Substitutions in a minibinder against a Lentilactobacillus HAD hydrolase-like protein

The target is a HAD hydrolase-like protein from Lentilactobacillus, possibly one domain of it: MKYSTLLFDVDDTLLNFQSSEKHALEKLFQTLHKPLTPEVYRDYHSLNAQLWRRYERGEISRETLLDERFNLFFQHYGENVDGTLYGQKYRSFLSESHDQIPNATKLLADLTHDHHLYIVTNGVASTQHRRLKESGLDKYFDNVFISEKNRSQKNRSRHFLTTLPITLADSINKTH

The starting design is a 78-residue minibinder: MRRRVRVRRVKVGNGYLKFREIQLEPDIPVIWNIRFVPEDDPHDDPDYDYYDDFDEFLEEEADEILELVGLDEEERER

Here is the predicted structure of the unmutated complex.
């Protein structure tokens, strides 16, 4: 076998996540008859980044983050929404418009028969984990290696953040 | 000295996937910038050959990436 291990990037390789995220947020705001402005979009990214950092520190569970994110976000704009319902709507809209490279899922499925697949990417660890989980692509990969080099002011000594399997991480954060 | 980035094509359905590839080791390729090119509309993007920062990232981090892969493979085989 010529290749027994294959490494992939996520951005502009498997997903165009930012365009899908913007679309999903626009659809959510359409249900409230409000436009998504650039300022509102930036506010979402700030809140979302803060929530994922709290999850990474073990301060909140993944379920709590996903269920409360949109309730917290829309309160700033005078709306009371069911956070769980809006999270489900967001993920549904996200799936409608994801700009997945055609045949990427089929390619990955075929390759797992005789290769071990890994992701190697640069970015915010919580963001990249979320993108892979929400897209369903995480199941094809043995592990995900994420470097946060671009986020560090002094990035020469920064190590990759490796992940526990997403399922295991979710189990650790759940209460009994 | 520098690892060579190659543009590869693989037949899929009614076209092919075009992607970039670099070998961190002879048997460990990294693949990125995948796009589909239909056979009946072979619109090739001239900017596809444009280098981005990802190959520089891979060169800077190659040793750590290879170590992490090796450790994960060892754990799986236990």

The binder's third strand pairs with the target backbone at L7 and D9. Its helix lies across target Y118, V120, F145 and F160, while other binder side chains reach target Y3, T13 and the stretch from I101 to L107. All structures and outcomes here are computed, with nothing measured at the bench. Each step alters the binder and is compared with the baseline, the best design so far.

Step 1 combines F57->M and R76->I in the helix. F57 sits against target V120, T121, N122, S147 and F160, while R76 touches target H116, hydrogen-bonds to Y118 and forms a salt bridge with D142. The pair is predicted to destabilize the complex greatly. No reliable pose emerges, so the cause could be the lost ring, the lost polar contacts or both.

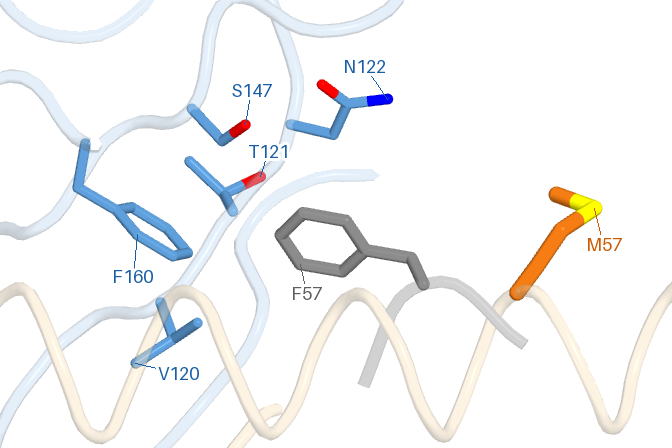
F57->M laid onto the baseline pose near target V120, T121 and F160, with the old side chain gray, the new one orange and target residues blue. These views use one predicted model apiece and draw its polar contacts as dashes; the discussion ignores those that don't recur across predictions.

Step 2 is I34->M, at a loop residue touching target F8, T13 and I101. This is predicted to stabilize the complex, and M34 joins the baseline. It keeps target T13, reaches L107 and makes a backbone hydrogen bond with D12. An unbranched, flexible side chain may let the loop settle better. Elsewhere, binder R76 trades its salt bridge for a hydrogen bond to the backbone of target D142.

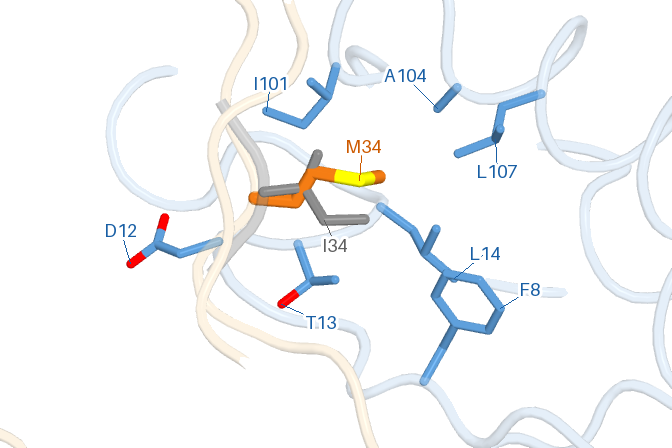
I34->M among target F8, D12, T13, I101 and L107.

Step 3 tries V30->A and F36->W, at strand positions resting on target L7 and P102, respectively. Strong destabilization is predicted, and the binder cannot be placed with confidence. Alanine may leave a gap, or tryptophan may be too bulky.

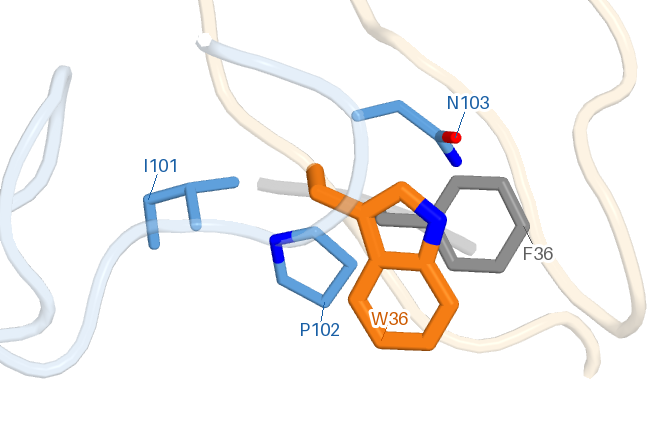
F36->W laid onto the baseline pose beside target I101, P102 and N103.

Step 4 makes P29->V and W32->S in the pairing strand. P29 touches target L6 and shares a backbone hydrogen bond with L7, and W32 now leans on target D9. Predicted stability is about unchanged, so the baseline stays. In a shifted pose, V29 touches target Y3 instead of L6 and adds a backbone bond to T5, while S32 only grazes the target. The longer strand pairing may be offset by the binder helix losing contacts with target F160.

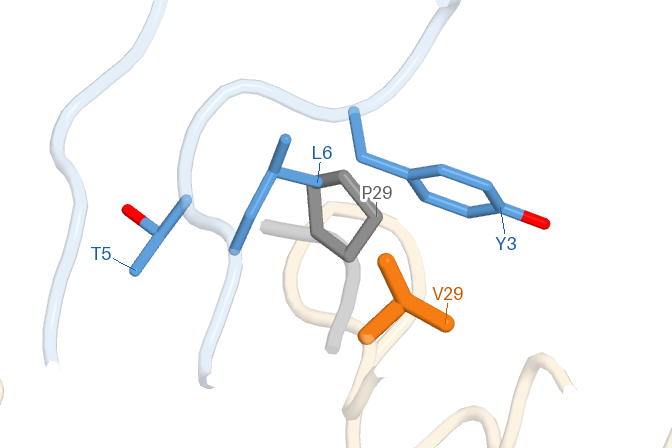
P29->V with target Y3, T5 and L6.

Step 5 pairs F57->I with L68->Q. F57 occupies the patch around target V120, and L68 covers target F145 and F160. Together they are predicted to destabilize the complex severely. There is no dependable pose to inspect, but a smaller side chain at 57 and a polar one at 68 could each weaken hydrophobic packing.

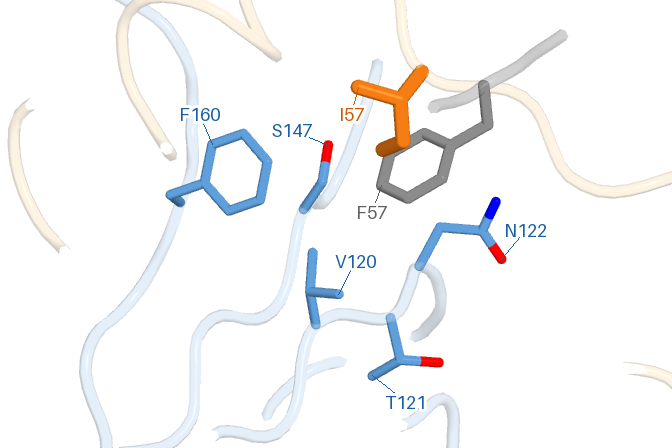
F57->I laid onto the baseline pose near target V120, S147 and F160.

Step 6 introduces F57->H and E64->Y, at helix residues that both touch target F160. The complex is predicted to be far less stable, with no trustworthy pose. Histidine may be too small and polar to replace phenylalanine, though the tyrosine could also contribute.

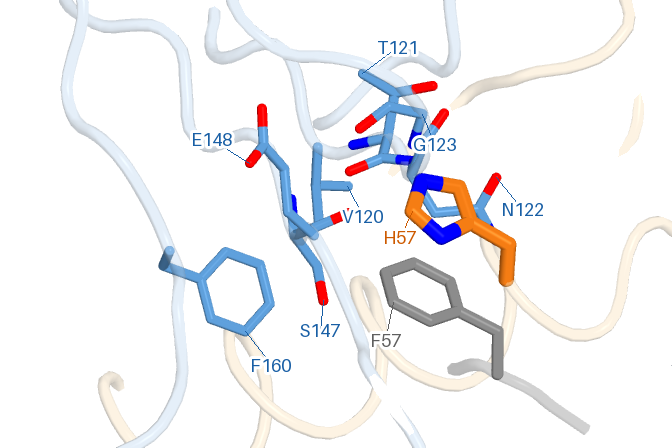
F57->H laid onto the baseline pose near target V120, N122, S147 and F160.

Step 7 is F54->Y, where the helix meets target D9 and T121. This single added hydroxyl is predicted to destabilize the complex sharply, leaving the binder's placement uncertain. The site may lack either room or a hydrogen-bond partner for it.

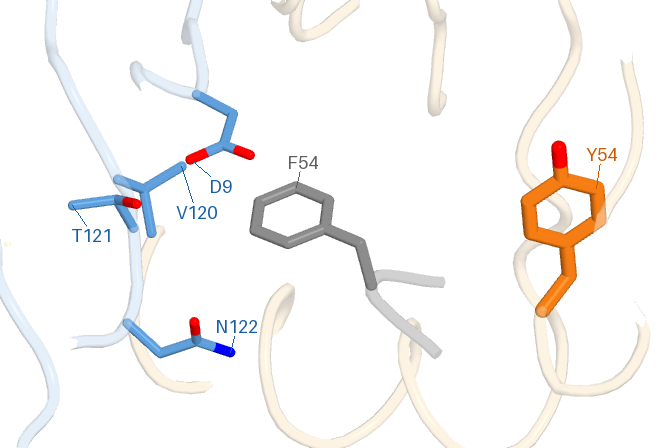
F54->Y laid onto the baseline pose near target D9, V120, T121 and N122.

Step 8 makes E64->P, at a helix position lying against target F160. A large loss of stability is predicted, and no clear pose results. Proline has no backbone NH to donate, so it probably distorts the helix, which says little about the need for glutamate itself.

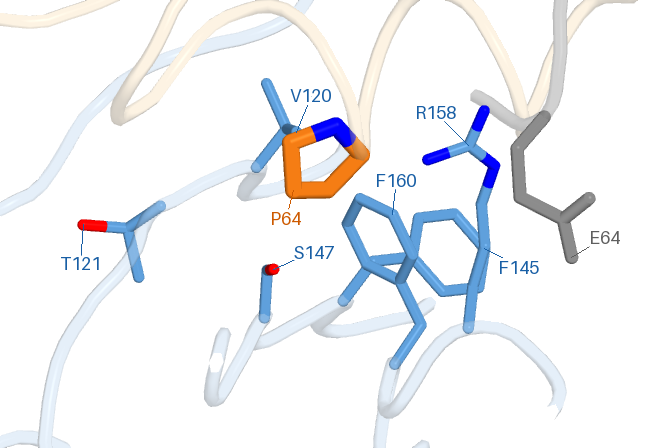
E64->P laid onto the baseline pose near target F145, R158 and F160.

Step 9 combines E61->Y and R76->Q. In the baseline, E61 touches target F160 and forms a salt bridge with R158, and R76 bonds to the backbone of target D142. The pair is predicted to destabilize the complex and is dropped. Q76 hydrogen-bonds to target H116 and D142, but Y61 hardly reaches the target, and binder F57, E64 and I65 all lose target F160. The lost packing and salt bridge plausibly outweigh the new bonds.

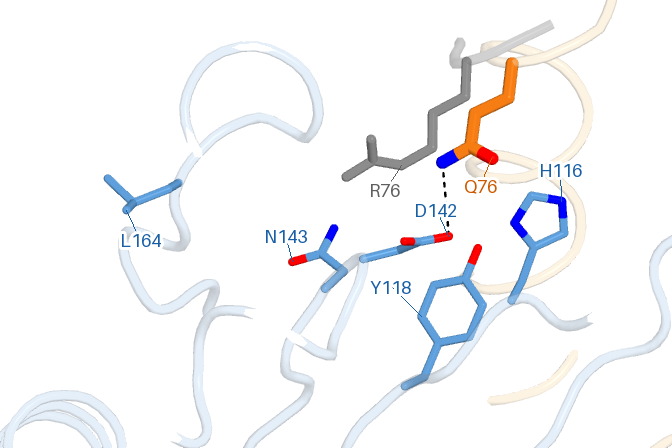
R76->Q with target H116, Y118, D142 and N143.

Step 10 tries P29->L and D44->R. P29 lies against target L6 and pairs with L7, while D44 is in a loop with no lasting target contact. The prediction is a more stable complex, and both substitutions enter the baseline. The pose shifts, with L29 touching both target Y3 and L6 and adding a backbone bond to T5, and binder D27 pairing with target S4. Valine also supplies the NH that proline lacks, so leucine's advantage may lie in doing so while the contacts with target L6 and F160 survive. R44 still has no steady partner, but its effect is not tested separately.

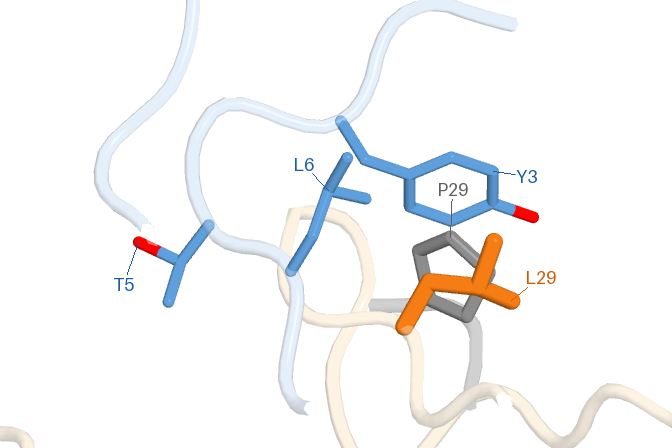
P29->L with target Y3, T5 and L6.

Step 11 makes Q23->P and E73->L. Q23, in the second strand, touches target Y3, and E73, in the helix, hydrogen-bonds to target T5. These are predicted to stabilize the complex, and both are carried forward. P23 stays on target Y3, while L73 settles against target H116 and Y118. Extending the helix's nonpolar face is a plausible reason, although either substitution could be responsible.

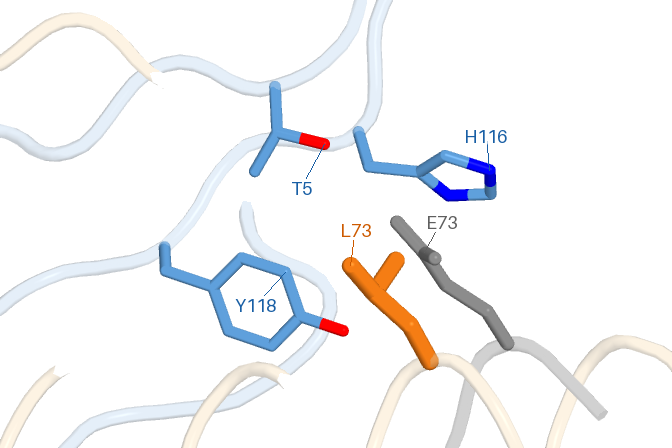
E73->L with target T5, H116 and Y118.

Step 12 brings together W32->S and F54->Y. W32 now only brushes target D9 and T13, and F54 rests on target D9. The pair is predicted to destabilize the complex heavily. The binder shifts, Y54 has no steady contact, and F57 loses target T121 and S147. Tyrosine is the likelier cause, given its effect alone in step 7.

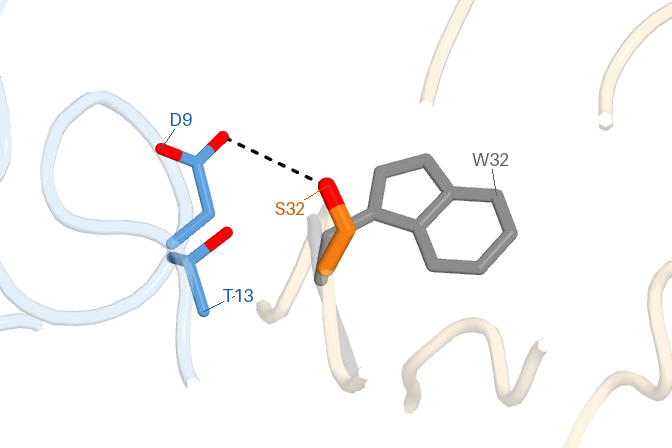
W32->S beside target D9 and T13.

Step 13 is F57->Y, at the ring contacting target V120, T121, N122, S147 and F160. Predicted stability falls steeply. The pose changes and Y57 holds no consistent contact, suggesting that this patch accommodates a plain phenyl ring but not an added hydroxyl.

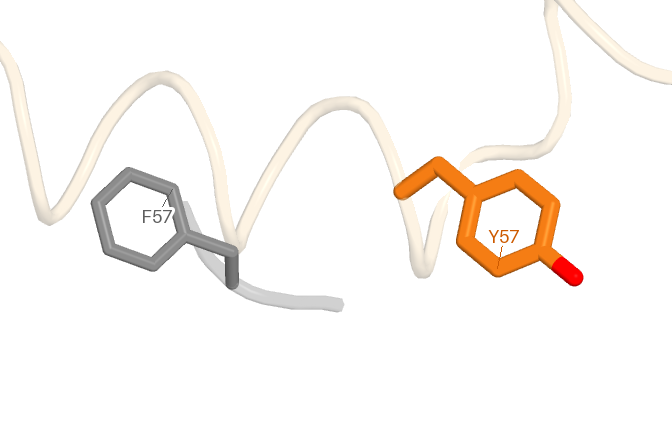
F57->Y with the old binder laid onto the new pose and no target residue near enough to draw.

Step 14 pairs L17->M with F36->W, both in strands. L17 touches target L107, and F36 touches target P102 and N103. This is predicted to destabilize the complex greatly. Both new residues keep those partners and M17 adds target N103, so local contacts do not explain it. The cost may come from a shift that separates binder F54 from target D9 and binder F57 from target T121.

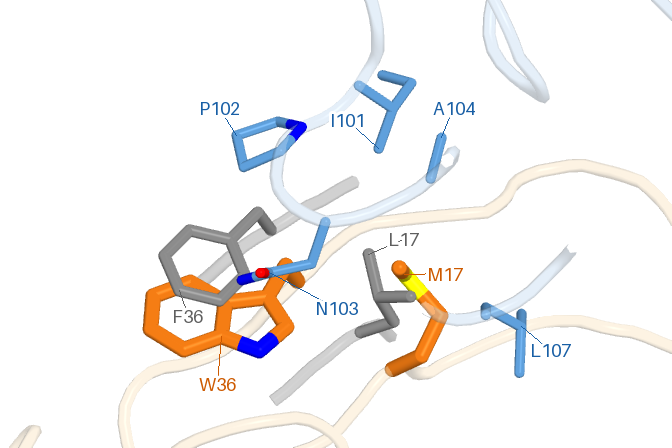
L17->M and F36->W with target P102, N103 and L107.

Step 15 tries F36->G and I65->L. F36 covers target P102 and N103, and I65, in the helix, meets target V120 and F160. The modelled complex is much less stable. The binder moves, and neither new residue keeps a steady contact. Removing the ring or changing the branching at 65 could each undo the fit.

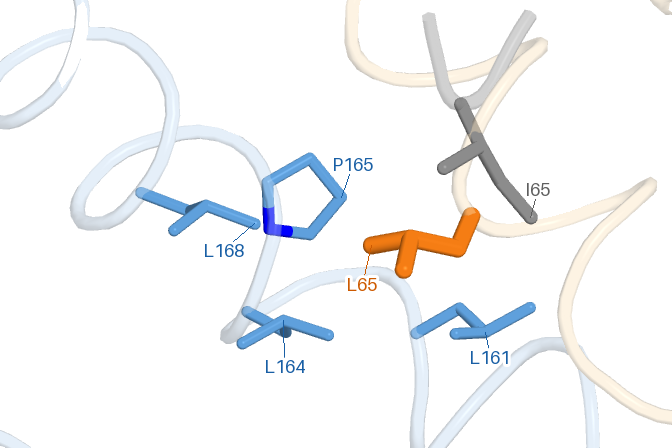
I65->L with the old binder laid onto the new pose, near target L161, L164, P165 and L168.

The best design comes from step 11 and carries Q23->P, P29->L, I34->M, D44->R and E73->L. It is predicted to form a far more stable complex than the starting design, with a confidently modelled interface.

Its sequence is: MRRRVRVRRVKVGNGYLKFREIPLEPDILVIWNMRFVPEDDPHRDPDYDYYDDFDEFLEEEADEILELVGLDLEERER

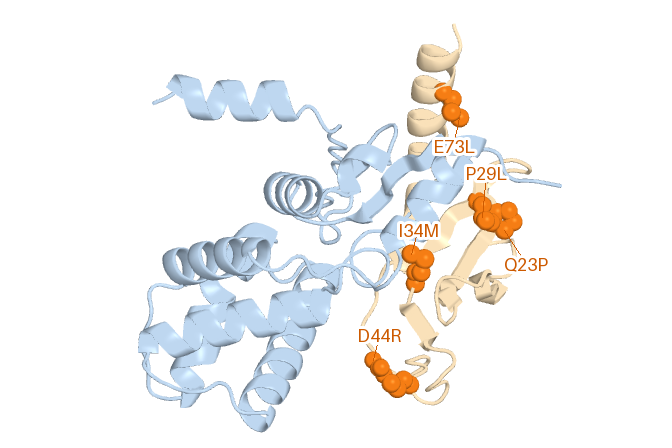
The whole final complex, with the target pale blue, the binder pale orange and side chains that differ from the start as orange spheres.

Against this target, the predictions favor backbone pairing from binder D27 through I31 along target S4 to D9, followed by a flexible, nonpolar methionine at binder 34, the only gain isolated by a single substitution. They also favor a hydrophobic helix face, with binder F57, I65, L68, V69 and L73 covering target Y118, V120, F145 and F160, and polar binder D72 and R76 bonding near target D142 and N143. Binder P23, L29 and L73 are supported only as members of pairs.

Phenylalanine is preferred over tyrosine at binder 54 and 57, and remains the safest choice at 36, though the evidence there comes from paired substitutions. The predictions argue against proline in the middle of the helix, and against changes that draw the helix away from target T121 and F160.